Interviewer: What is the target, and where does the binder sit?

Designer: It is the biotin carboxyl carrier protein of acetyl-CoA carboxylase from Exiguobacterium. The site combines its helical N-terminal region with a patch of strands and loops further along the chain, and the binder is an 80-residue, three-helix minibinder. Every structure and binding effect here is computed, not measured, and may be mistaken.

Interviewer: The target sequence is: MKIDQLKQVLEMLDQSNVNELSLETDTYKLKLKKQGDGVVVSQHDAVAAAPVQQKVVETAQKPAVVPEVMEEKDDTVTINALMVGTFYSRANPEKPAFVKVGDQIEVGQVVCILEAMKLFNNLNSEIAGTVVEILVADGDLVEFGQPLFRIRP

The starting binder is: SNYYEEAALREYYKELAAKFERKLEKVRGNRRAIAITAKKILDKLGDDIEKFEDEELKQKIIKIAFKAQGEAELKIKAQQ

This is the structural model for those sequences.
Amino acid sequence: MKIDQLKQVLEMLDQSNVNELSLETDTYKLKLKKQGDGVVVSQHDAVAAAPVQQKVVETAQKPAVVPEVMEEKDDTVTINALMVGTFYSRANPEKPAFVKVGDQIEVGQVVCILEAMKLFNNLNSEIAGTVVEILVADGDLVEFGQPLFRIRP
Amino acid sequence: SNYYEEAALREYYKELAAKFERKLEKVRGNRRAIAITAKKILDKLGDDIEKFEDEELKQKIIKIAFKAQGEAELKIKAQQ
């Protein structure tokens, strides 16, 4: 269903009674089929995928990657992405990064932004500790569940 | 009032979840492509809702969109 149609549905419900049943069925499916699908976006995705796949290899699995720092296992845990999106370490180019390696962070502290739907969503840490490593870079597309920060509690 | 709004939003969620599942199934087994495809769908939806003036409705749609995407992604990954 297109968003404009949802708005129209809600306006029709204010008229009440008459149209309430006709809008819950097949209309949404037809609208979905007709709306344009960002063809321009697909071009960028193809180009981006080609040049940076190396970082994907390192993040495609948990931090069990080969050159994973040598520290080997201690008591570290990760802060993982709660949504797909583009990673940013700072609120805007003029501000410092939310956190850097060596910083002490607290539960609830904002550590990065994940951008999706043209919205900048703060990611808050659910753990307290010291930032050992930042596993991704600004502009990287991250997936649901991808490790972003390694923290020593 | 809220009954009919909730019914319309519930139907919208079902349609959106089905769209995510259809699109992500085409790239099942490729975690990078899954993320790229999900992001494209979300960004297009973000463009569509940018014009809404009703902030409360926008926030409900945003929550529905992220929920639909997350559930679809988990379903696709669980099959692998």
């Amino acid at each position: 269903m297109k968003i404009d149609q949802l708005k129209q549905v809600l306006e029709m419900l204010d008229q009440s009674n008459v149209n309430e049943l006709s809008l819950e069925t097949d209309t949404y499916k037809l609208k979905l089929k007709k709306q344009g699908d960002g063809v321009v976006v697909s071009q960028h995705d193809a180009v981006a995928a080609a040049p940076v796949q190396q970082k994907v290899v390192e993040t495609a699995q948990k931090p069990a990657v080969v050159p994973e720092v040598m520290e080997e296992k201690d008591d570290t845990v990760t802060i993982n992405a709660l949504m797909v999106g583009t990673f940013y370490s700072r609120a805007n180019p003029e501000k410092p990064a939310f956190v850097k390696v060596g910083d002490q962070i607290e539960v609830g502290q904002v550590v990065c932004i994940l951008e999706a739907m043209k919205l900048f969503n703060n990611l808050n840490s659910e753990i307290a500790g010291t930032v050992v490593e930042i596993l991704v870079a600004d502009g990287d597309l991250v997936e649901f569940g991808q490790p972003l920060f390694r923290i020593r509690p | 009032s809220n009954y009919y709004e909730e019914a319309a939003l519930r139907e919208y969620y079902k349609e959106l979840a089905a769209k995510f599942e259809r699109k992500l199934e085409k790239v099942r087994g490729n975690r990078r492509a899954i993320a790229i495809t999900a992001k494209k769908i979300l960004d297009k939806l973000g463009d569509d809702i940018e014009k809404f003036e009703d902030e409360e409705l926008k926030q409900k749609i945003i929550k529905i969109a992220f929920k639909a995407q997350g559930e679809a992604e988990l379903k696709i990954k669980a099959q692998q």

Each variant mutates the parent, meaning the best binder so far. Is Glu15→Trp with Ile61→Tyr predicted to be better, worse, or the same?

Designer: Worse, so the parent stays. Binder Glu15, in helix 1, hydrogen-bonds to the backbone of target Met1, while binder Ile61, in helix 3, rests against target Ile3 and Leu6. Two bulky rings may crowd these spots, but the variant cannot be placed reliably, so the cause is uncertain.

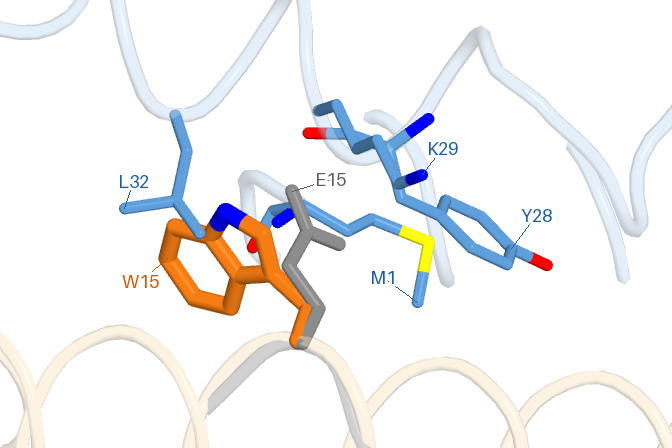
Glu15→Trp on the parent's pose near target Met1, Tyr28, Lys29 and Leu32, with the old side chain gray, the new orange and target residues blue. Throughout, dashed lines are the polar contacts of just the one model drawn; the discussion ignores those that don't recur across predictions.

Interviewer: Asp48→Ile, Ile49→Val and Lys77→Leu: gain, loss, or wash?

Designer: A predicted wash, and none is kept. The pose shifts, and position 48 in binder helix 2 trades target Ile3 for Val9, Met12 and Leu13. Binder residue 49 also leaves target Ile3 and only grazes Val9. In helix 3, Leu77 loses the lysine's salt bridge to target Glu143 and its hydrogen bond to the Phe144 backbone. Gains and losses may cancel.

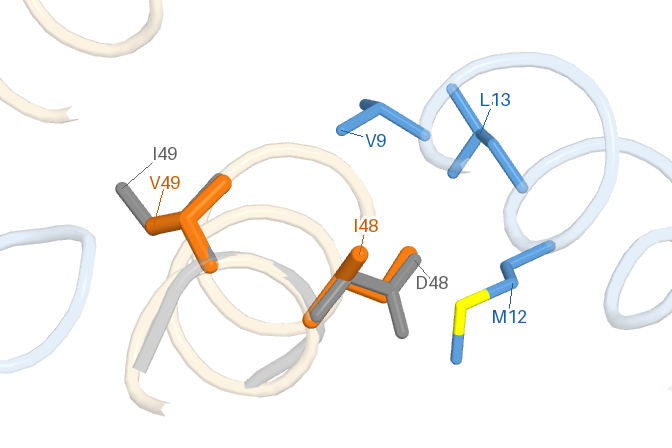
Asp48→Ile and Ile49→Val, with the parent laid onto the new pose, beside target Val9, Met12 and Leu13.

Interviewer: How does Asp48→Ile alone bind compared with the parent?

Designer: More tightly, by prediction, and it becomes the parent. The pose again shifts, with Ile48 against target Val9, Met12 and Leu13, a greasy surface that plausibly suits isoleucine better than a carboxylate. Binder Ala8 also gains target Ile3, and binder Tyr12 and Glu15 reach target Leu10. This suggests that one or both of the earlier companion mutations masked the benefit.

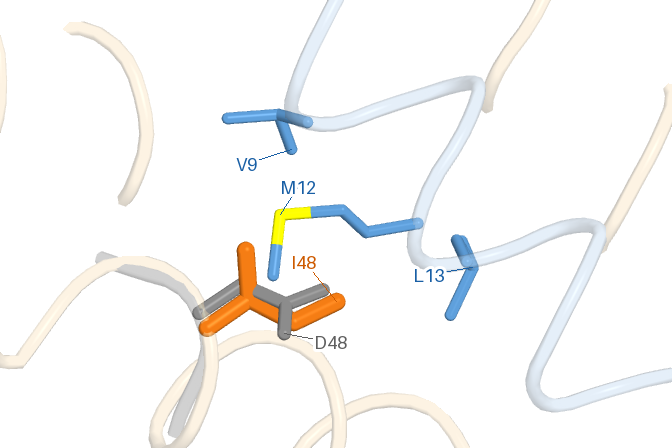
Asp48→Ile, with the parent laid onto the new pose, beside target Val9, Met12 and Leu13.

Interviewer: Does Ala8→Met with Glu15→Tyr help or hurt?

Designer: It is predicted to hurt badly, and both are dropped. In the parent, these helix 1 positions lie against target Ile3 and Leu10 respectively. Larger side chains may not fit, but there is no dependable model of the complex to show which is responsible.

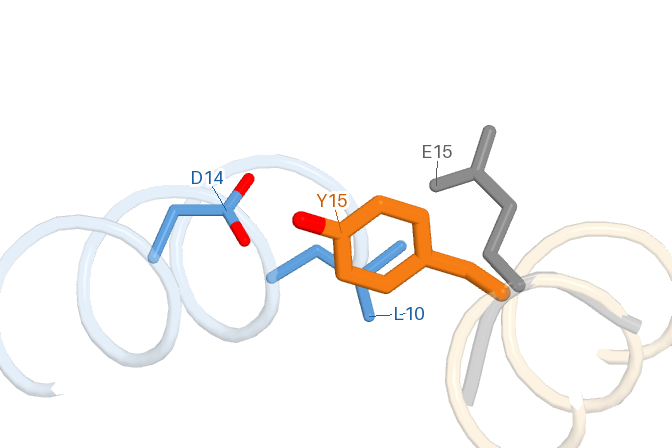
Glu15→Tyr on the parent's pose, with target Leu10 and Asp14.

Interviewer: Is predicted binding worse or better with Tyr12→Phe, Glu73→Gln and Lys77→Arg?

Designer: Better, and all three carry forward. Without the hydroxyl, binder Phe12 keeps target Leu6 and Leu10 and adds Val9. Binder Gln73 replaces a like-charge approach to target Glu143 with a hydrogen bond, though it loses target Phe144. Binder Arg77 preserves the lysine's salt bridge and backbone bond and also leans on that phenylalanine. Elsewhere, binder Lys44 meets target Ser16. No single mutation can take the credit.

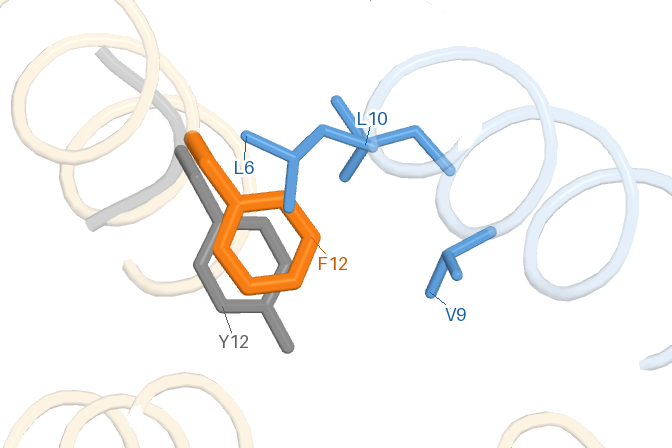
Tyr12→Phe with target Leu6, Val9 and Leu10.

Interviewer: What impact is expected from Phe12→Tyr, Lys39→Val and Lys44→Ala?

Designer: Strongly negative, most likely, so the parent stands. Lys39, in binder helix 2, lies along target Gly85, Ala116 and Leu141 and forms a salt bridge with Glu115. Valine has neither that reach nor that charge. The other mutations return a hydroxyl to a nonpolar patch and shorten the side chain touching target Ser16. With no trustworthy pose, their effects cannot be separated.

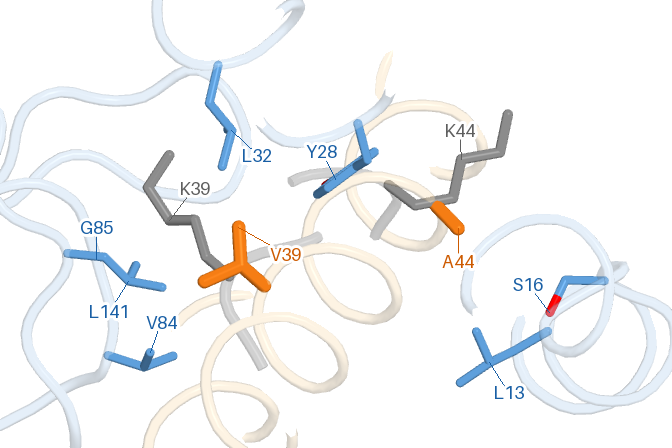
Lys39→Val and Lys44→Ala with target residues including Leu13, Ser16, Gly85 and Leu141.

Interviewer: Is the variant with Ala8→Glu, Ala35→Lys and Phe52→Ile better, worse, or the same?

Designer: About the same in the predictions, and it is not kept. Binder Glu8 still touches target Ile3. Lys35, in helix 2, retains target Leu141 and Glu143, adding Val142 and a hydrogen bond to the Leu141 backbone, but binder Ile36 loses that leucine. In the binder's loop, Ile52 only brushes target Gln5 and Val9, where phenylalanine sits snugly. The contacts seem redistributed more than improved.

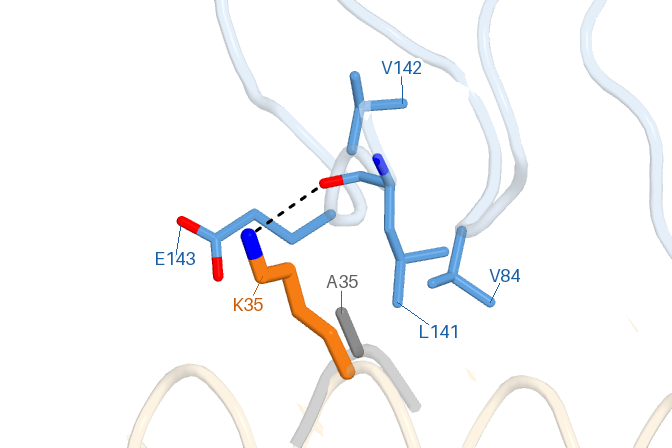
Ala35→Lys with target Val84, Leu141, Val142 and Glu143.

Interviewer: A quick check on Lys23→Ile: gain, loss, or wash?

Designer: A wash, as modelled, so lysine stays. From helix 1 it touches target Asn17, whereas isoleucine finds no lasting partner. That contact appears to contribute little.

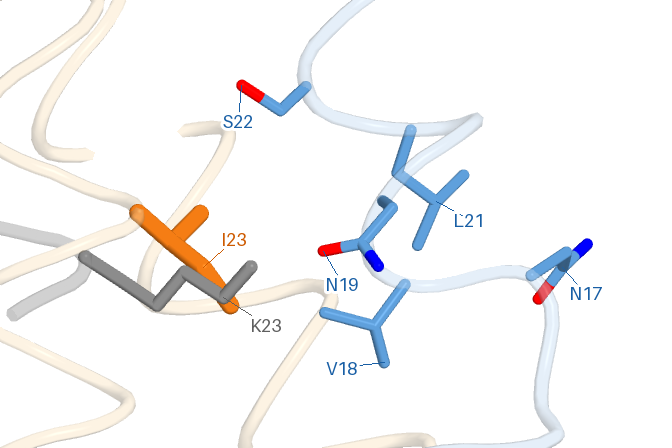
Lys23→Ile with target Asn17, Val18, Asn19, Leu21 and Ser22.

Interviewer: How does the variant with Arg31→Leu, Ile41→Leu and Arg77→His compare with the parent?

Designer: It is predicted to bind more weakly and is set aside. Both binder arginines form salt bridges with target Glu143, which their replacements hardly reach, and position 77 also loses target Phe144. Leu41, in binder helix 2, meets target Leu13 more loosely than isoleucine does. Lost charge pairing is a plausible cause, though it is not isolated.

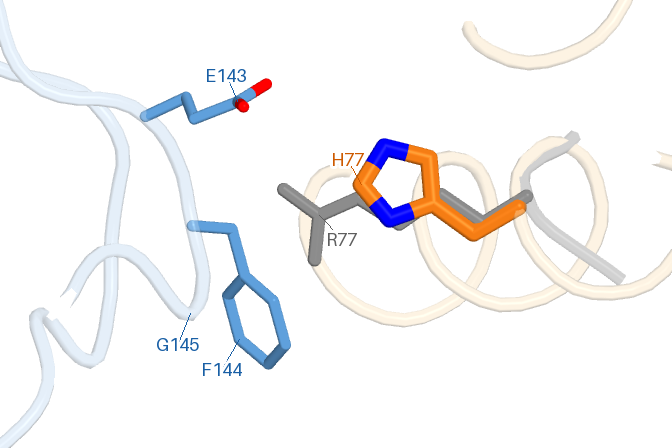
Arg77→His with target Glu143, Phe144 and Gly145.

Interviewer: Does Phe66→Tyr with Gln69→Ser help or hurt?

Designer: It helps greatly in the predictions, giving a new parent. Both sit in helix 3. Binder Tyr66 keeps the ring against target Met83 and Met117 and adds hydrogen bonds to target Asn121 and the Ala116 backbone. The shorter Ser69 draws back from target Val84, which binder Gln73 now touches while losing its bond to target Glu143. Binder Arg32 also gains a backbone bond to target Leu141. A well-partnered hydroxyl is an attractive explanation, but the serine may contribute too.

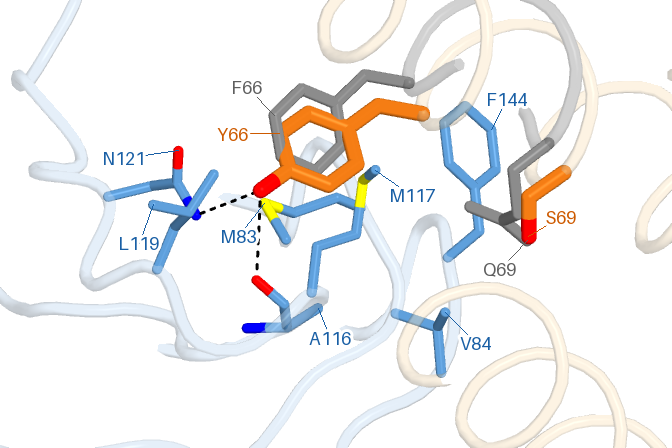
Phe66→Tyr and Gln69→Ser with target residues including Met83, Val84, Ala116, Met117 and Asn121.

Interviewer: Is binding worse or better with Ile36→Leu?

Designer: Neither, by prediction, and the parent is unchanged. Either side chain reaches from helix 2 to target Leu141, so the contact seems indifferent to where the chain branches.

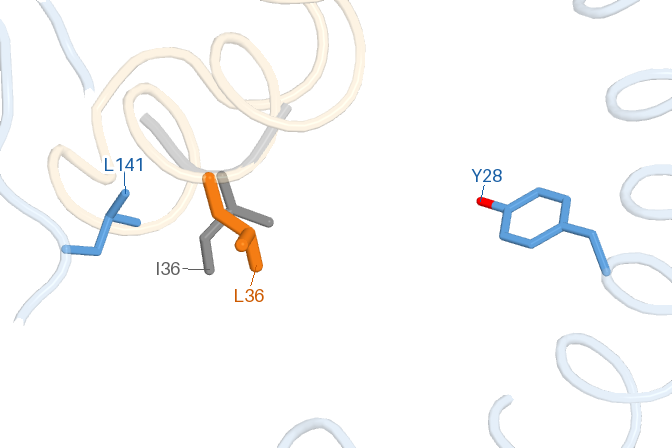
Ile36→Leu with target Tyr28 and Leu141.

Interviewer: How would you describe the impact of Leu16→Glu?

Designer: Severely negative, according to the model, so leucine remains. In helix 1 it only skims target Leu10 and Leu13, yet glutamate holds no stable contact and the binder adopts a different pose. A charge beside that hydrophobic surface may upset the whole arrangement. Light contact does not mean a position is free to change.

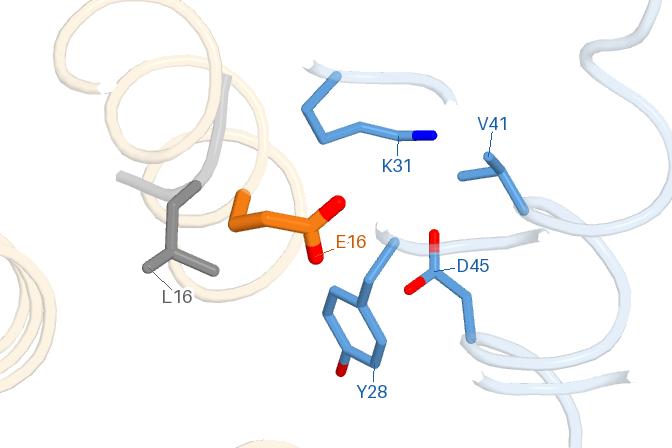
Leu16→Glu, with the parent laid onto the new pose, near target Tyr28, Lys31, Val41 and Asp45.

Interviewer: Is Lys39→Trp better, worse, or the same as the parent?

Designer: Worse, as computed, and it is not kept. Tryptophan still covers target Gly85, Ala116 and Leu141, but a backbone hydrogen bond replaces the salt bridge to target Glu115. Nearby, binder Asp43 swaps its bond to the target Met117 backbone for a salt bridge with target Lys118. Bulk apparently cannot stand in for a flexible, positive side chain here.

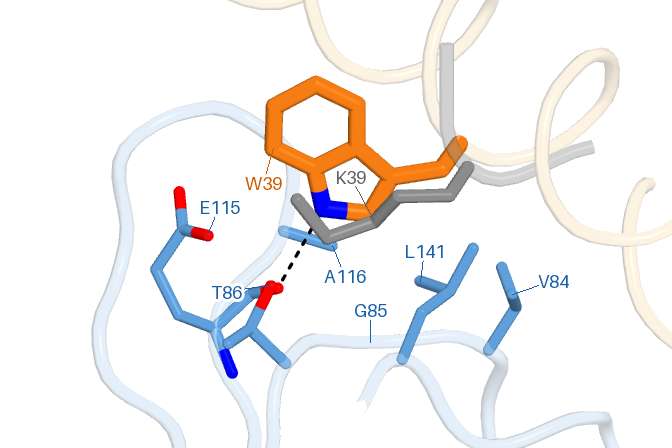
Lys39→Trp with target residues including Gly85, Glu115, Ala116 and Leu141.

Interviewer: Ala8→Leu with Glu15→Tyr: gain, loss, or wash?

Designer: A predicted loss, so neither stays. Binder Leu8 adds target Leu6 to its Ile3 contact, and binder Tyr15 keeps target Leu10 while hydrogen-bonding to Asp14. But the pose shifts: binder Arg32 loses its backbone bond to target Leu141, and binder Ile41 leaves target Leu13. Local gains may come at the expense of the wider fit.

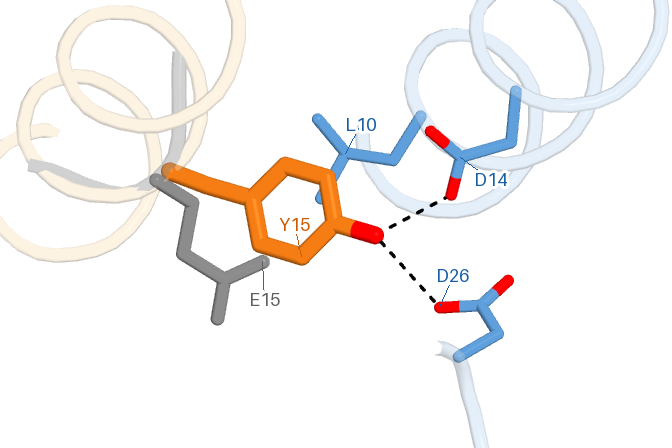
Glu15→Tyr, with the parent laid onto the new pose, near target Leu10, Asp14 and Asp26.

Interviewer: Describe how the variant with Tyr13→Lys and Phe52→Ile binds.

Designer: It is expected to bind much as the parent does, and is not adopted. Binder position 13 has no persistent target contact either way. Ile52 again loosens the hold on target Gln5 and Val9, while binder Ile49 picks up that valine. This may compensate, as may a new salt bridge from binder Lys40 to target Glu24.

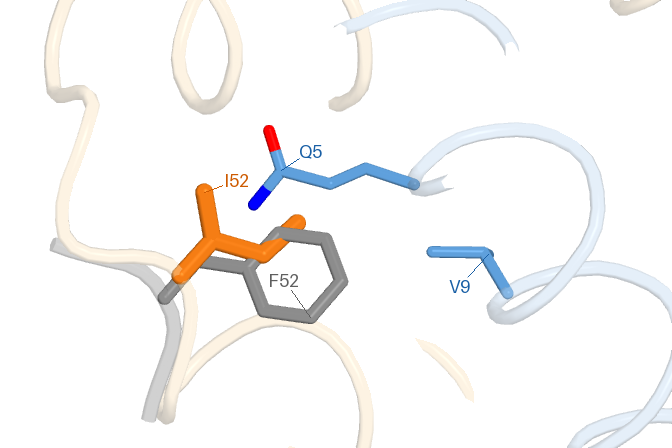
Phe52→Ile with target Gln5 and Val9.

Interviewer: Does Gln73→Glu help or hurt?

Designer: It is predicted to help, so the starting residue returns in the new parent. Glutamate keeps target Val84 and the hydrogen bond to the Phe144 backbone, and now also nestles against that phenylalanine. Binder Arg77 gains contact with target Glu143, perhaps because the glutamate, a helical turn away, steadies it. Glutamine may have been a passenger in the earlier triple mutation, although its surroundings have since changed.

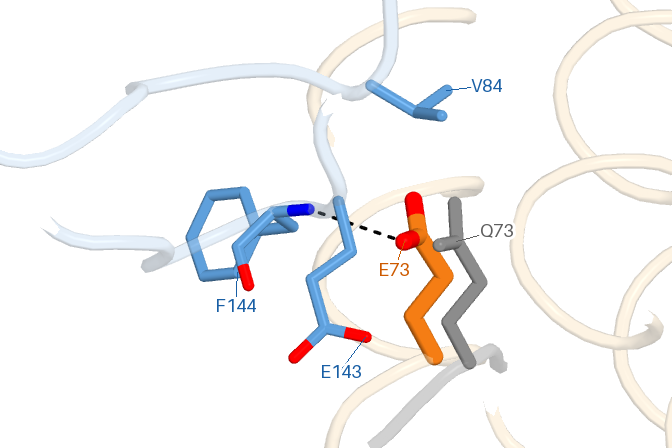
Gln73→Glu with target Val84, Glu143 and Phe144.

Interviewer: Is binding worse or better with Ile48→Tyr, Leu57→Phe and Arg77→Ser?

Designer: Far worse, by prediction, and the parent holds. Binder Tyr48 keeps target Val9 and Met12 but trades Leu13 for Gln8, and binder Ile41 and Leu45 lose target Leu13 too. Phe57, in binder helix 3, adds target Leu6 to Lys2 and Gln5. Binder Ser77 gives up target Glu143 and Phe144. Both parts of the site lose contacts, and either loss could matter.

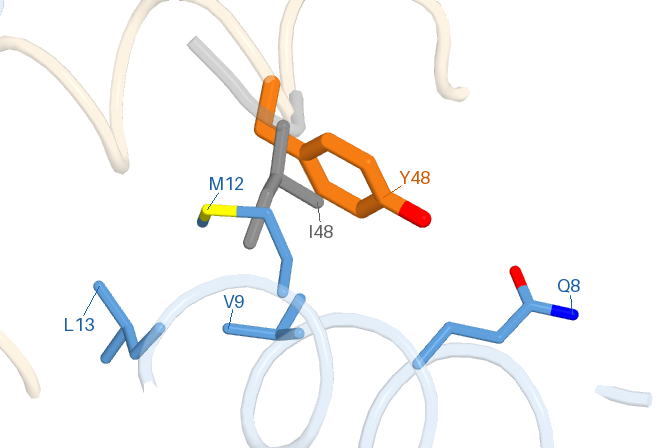
Ile48→Tyr with target Gln8, Val9, Met12 and Leu13.

Interviewer: What is the expected impact of Lys44→Ala alone?

Designer: Negligible, most likely, and lysine is retained. From helix 2 it only grazes target Leu13, Ser16 and Glu20, and alanine still brushes the first two. This points to Lys39→Val, Phe12→Tyr or both in the earlier large drop, though that variant has a different parent.

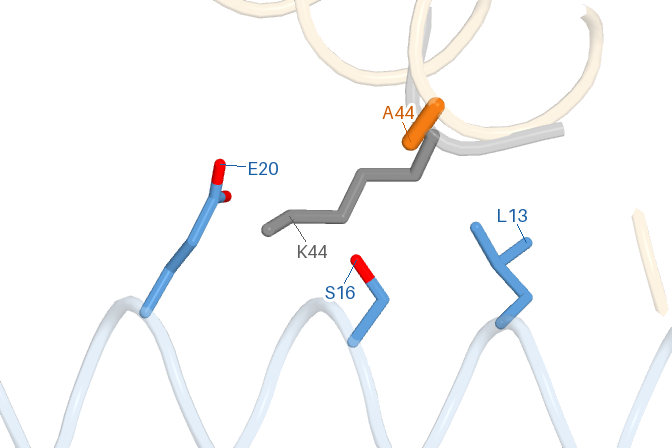
Lys44→Ala with target Leu13, Ser16 and Glu20.

Interviewer: Which design comes out best overall?

Designer: The one carrying Tyr12→Phe, Asp48→Ile, Phe66→Tyr, Gln69→Ser and Lys77→Arg. It is predicted to bind far better than the start, with a confidently modelled interface. Its sequence is: SNYYEEAALREFYKELAAKFERKLEKVRGNRRAIAITAKKILDKLGDIIEKFEDEELKQKIIKIAYKASGEAELKIRAQQ

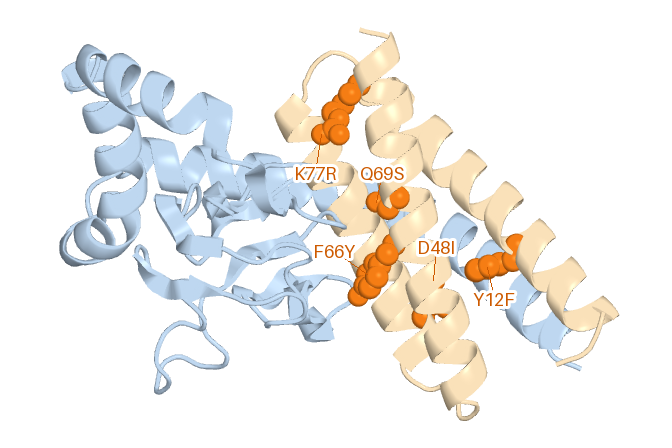
The whole final complex, with the target pale blue, the binder pale orange and side chains that differ from the start as orange spheres.

Interviewer: What does this target want from a binder?

Designer: Along the target's N-terminal helix, the predictions favor nonpolar side chains against Leu6, Val9, Leu10, Met12 and Leu13. Binder Ile48 and Leu16 have the clearest support, while Phe12 belongs to a favorable group.

On the strands and loops, they favor packing combined with specific polar partners. That means binder Lys39 paired with target Glu115, and binder Tyr66, accompanied by Ser69, bonded to target Asn121 and the Ala116 backbone. It also means long, positive side chains at binder positions 31 and 77 around target Glu143, with binder Glu73 against target Phe144.

They tolerate the substitutions tried at binder positions 23, 36 and 44. They disfavor a negative charge at 16, replacing the lysine at 39, combinations that strip the arginine from 77, and an aromatic residue at 15 paired with extra bulk at 8 or 61.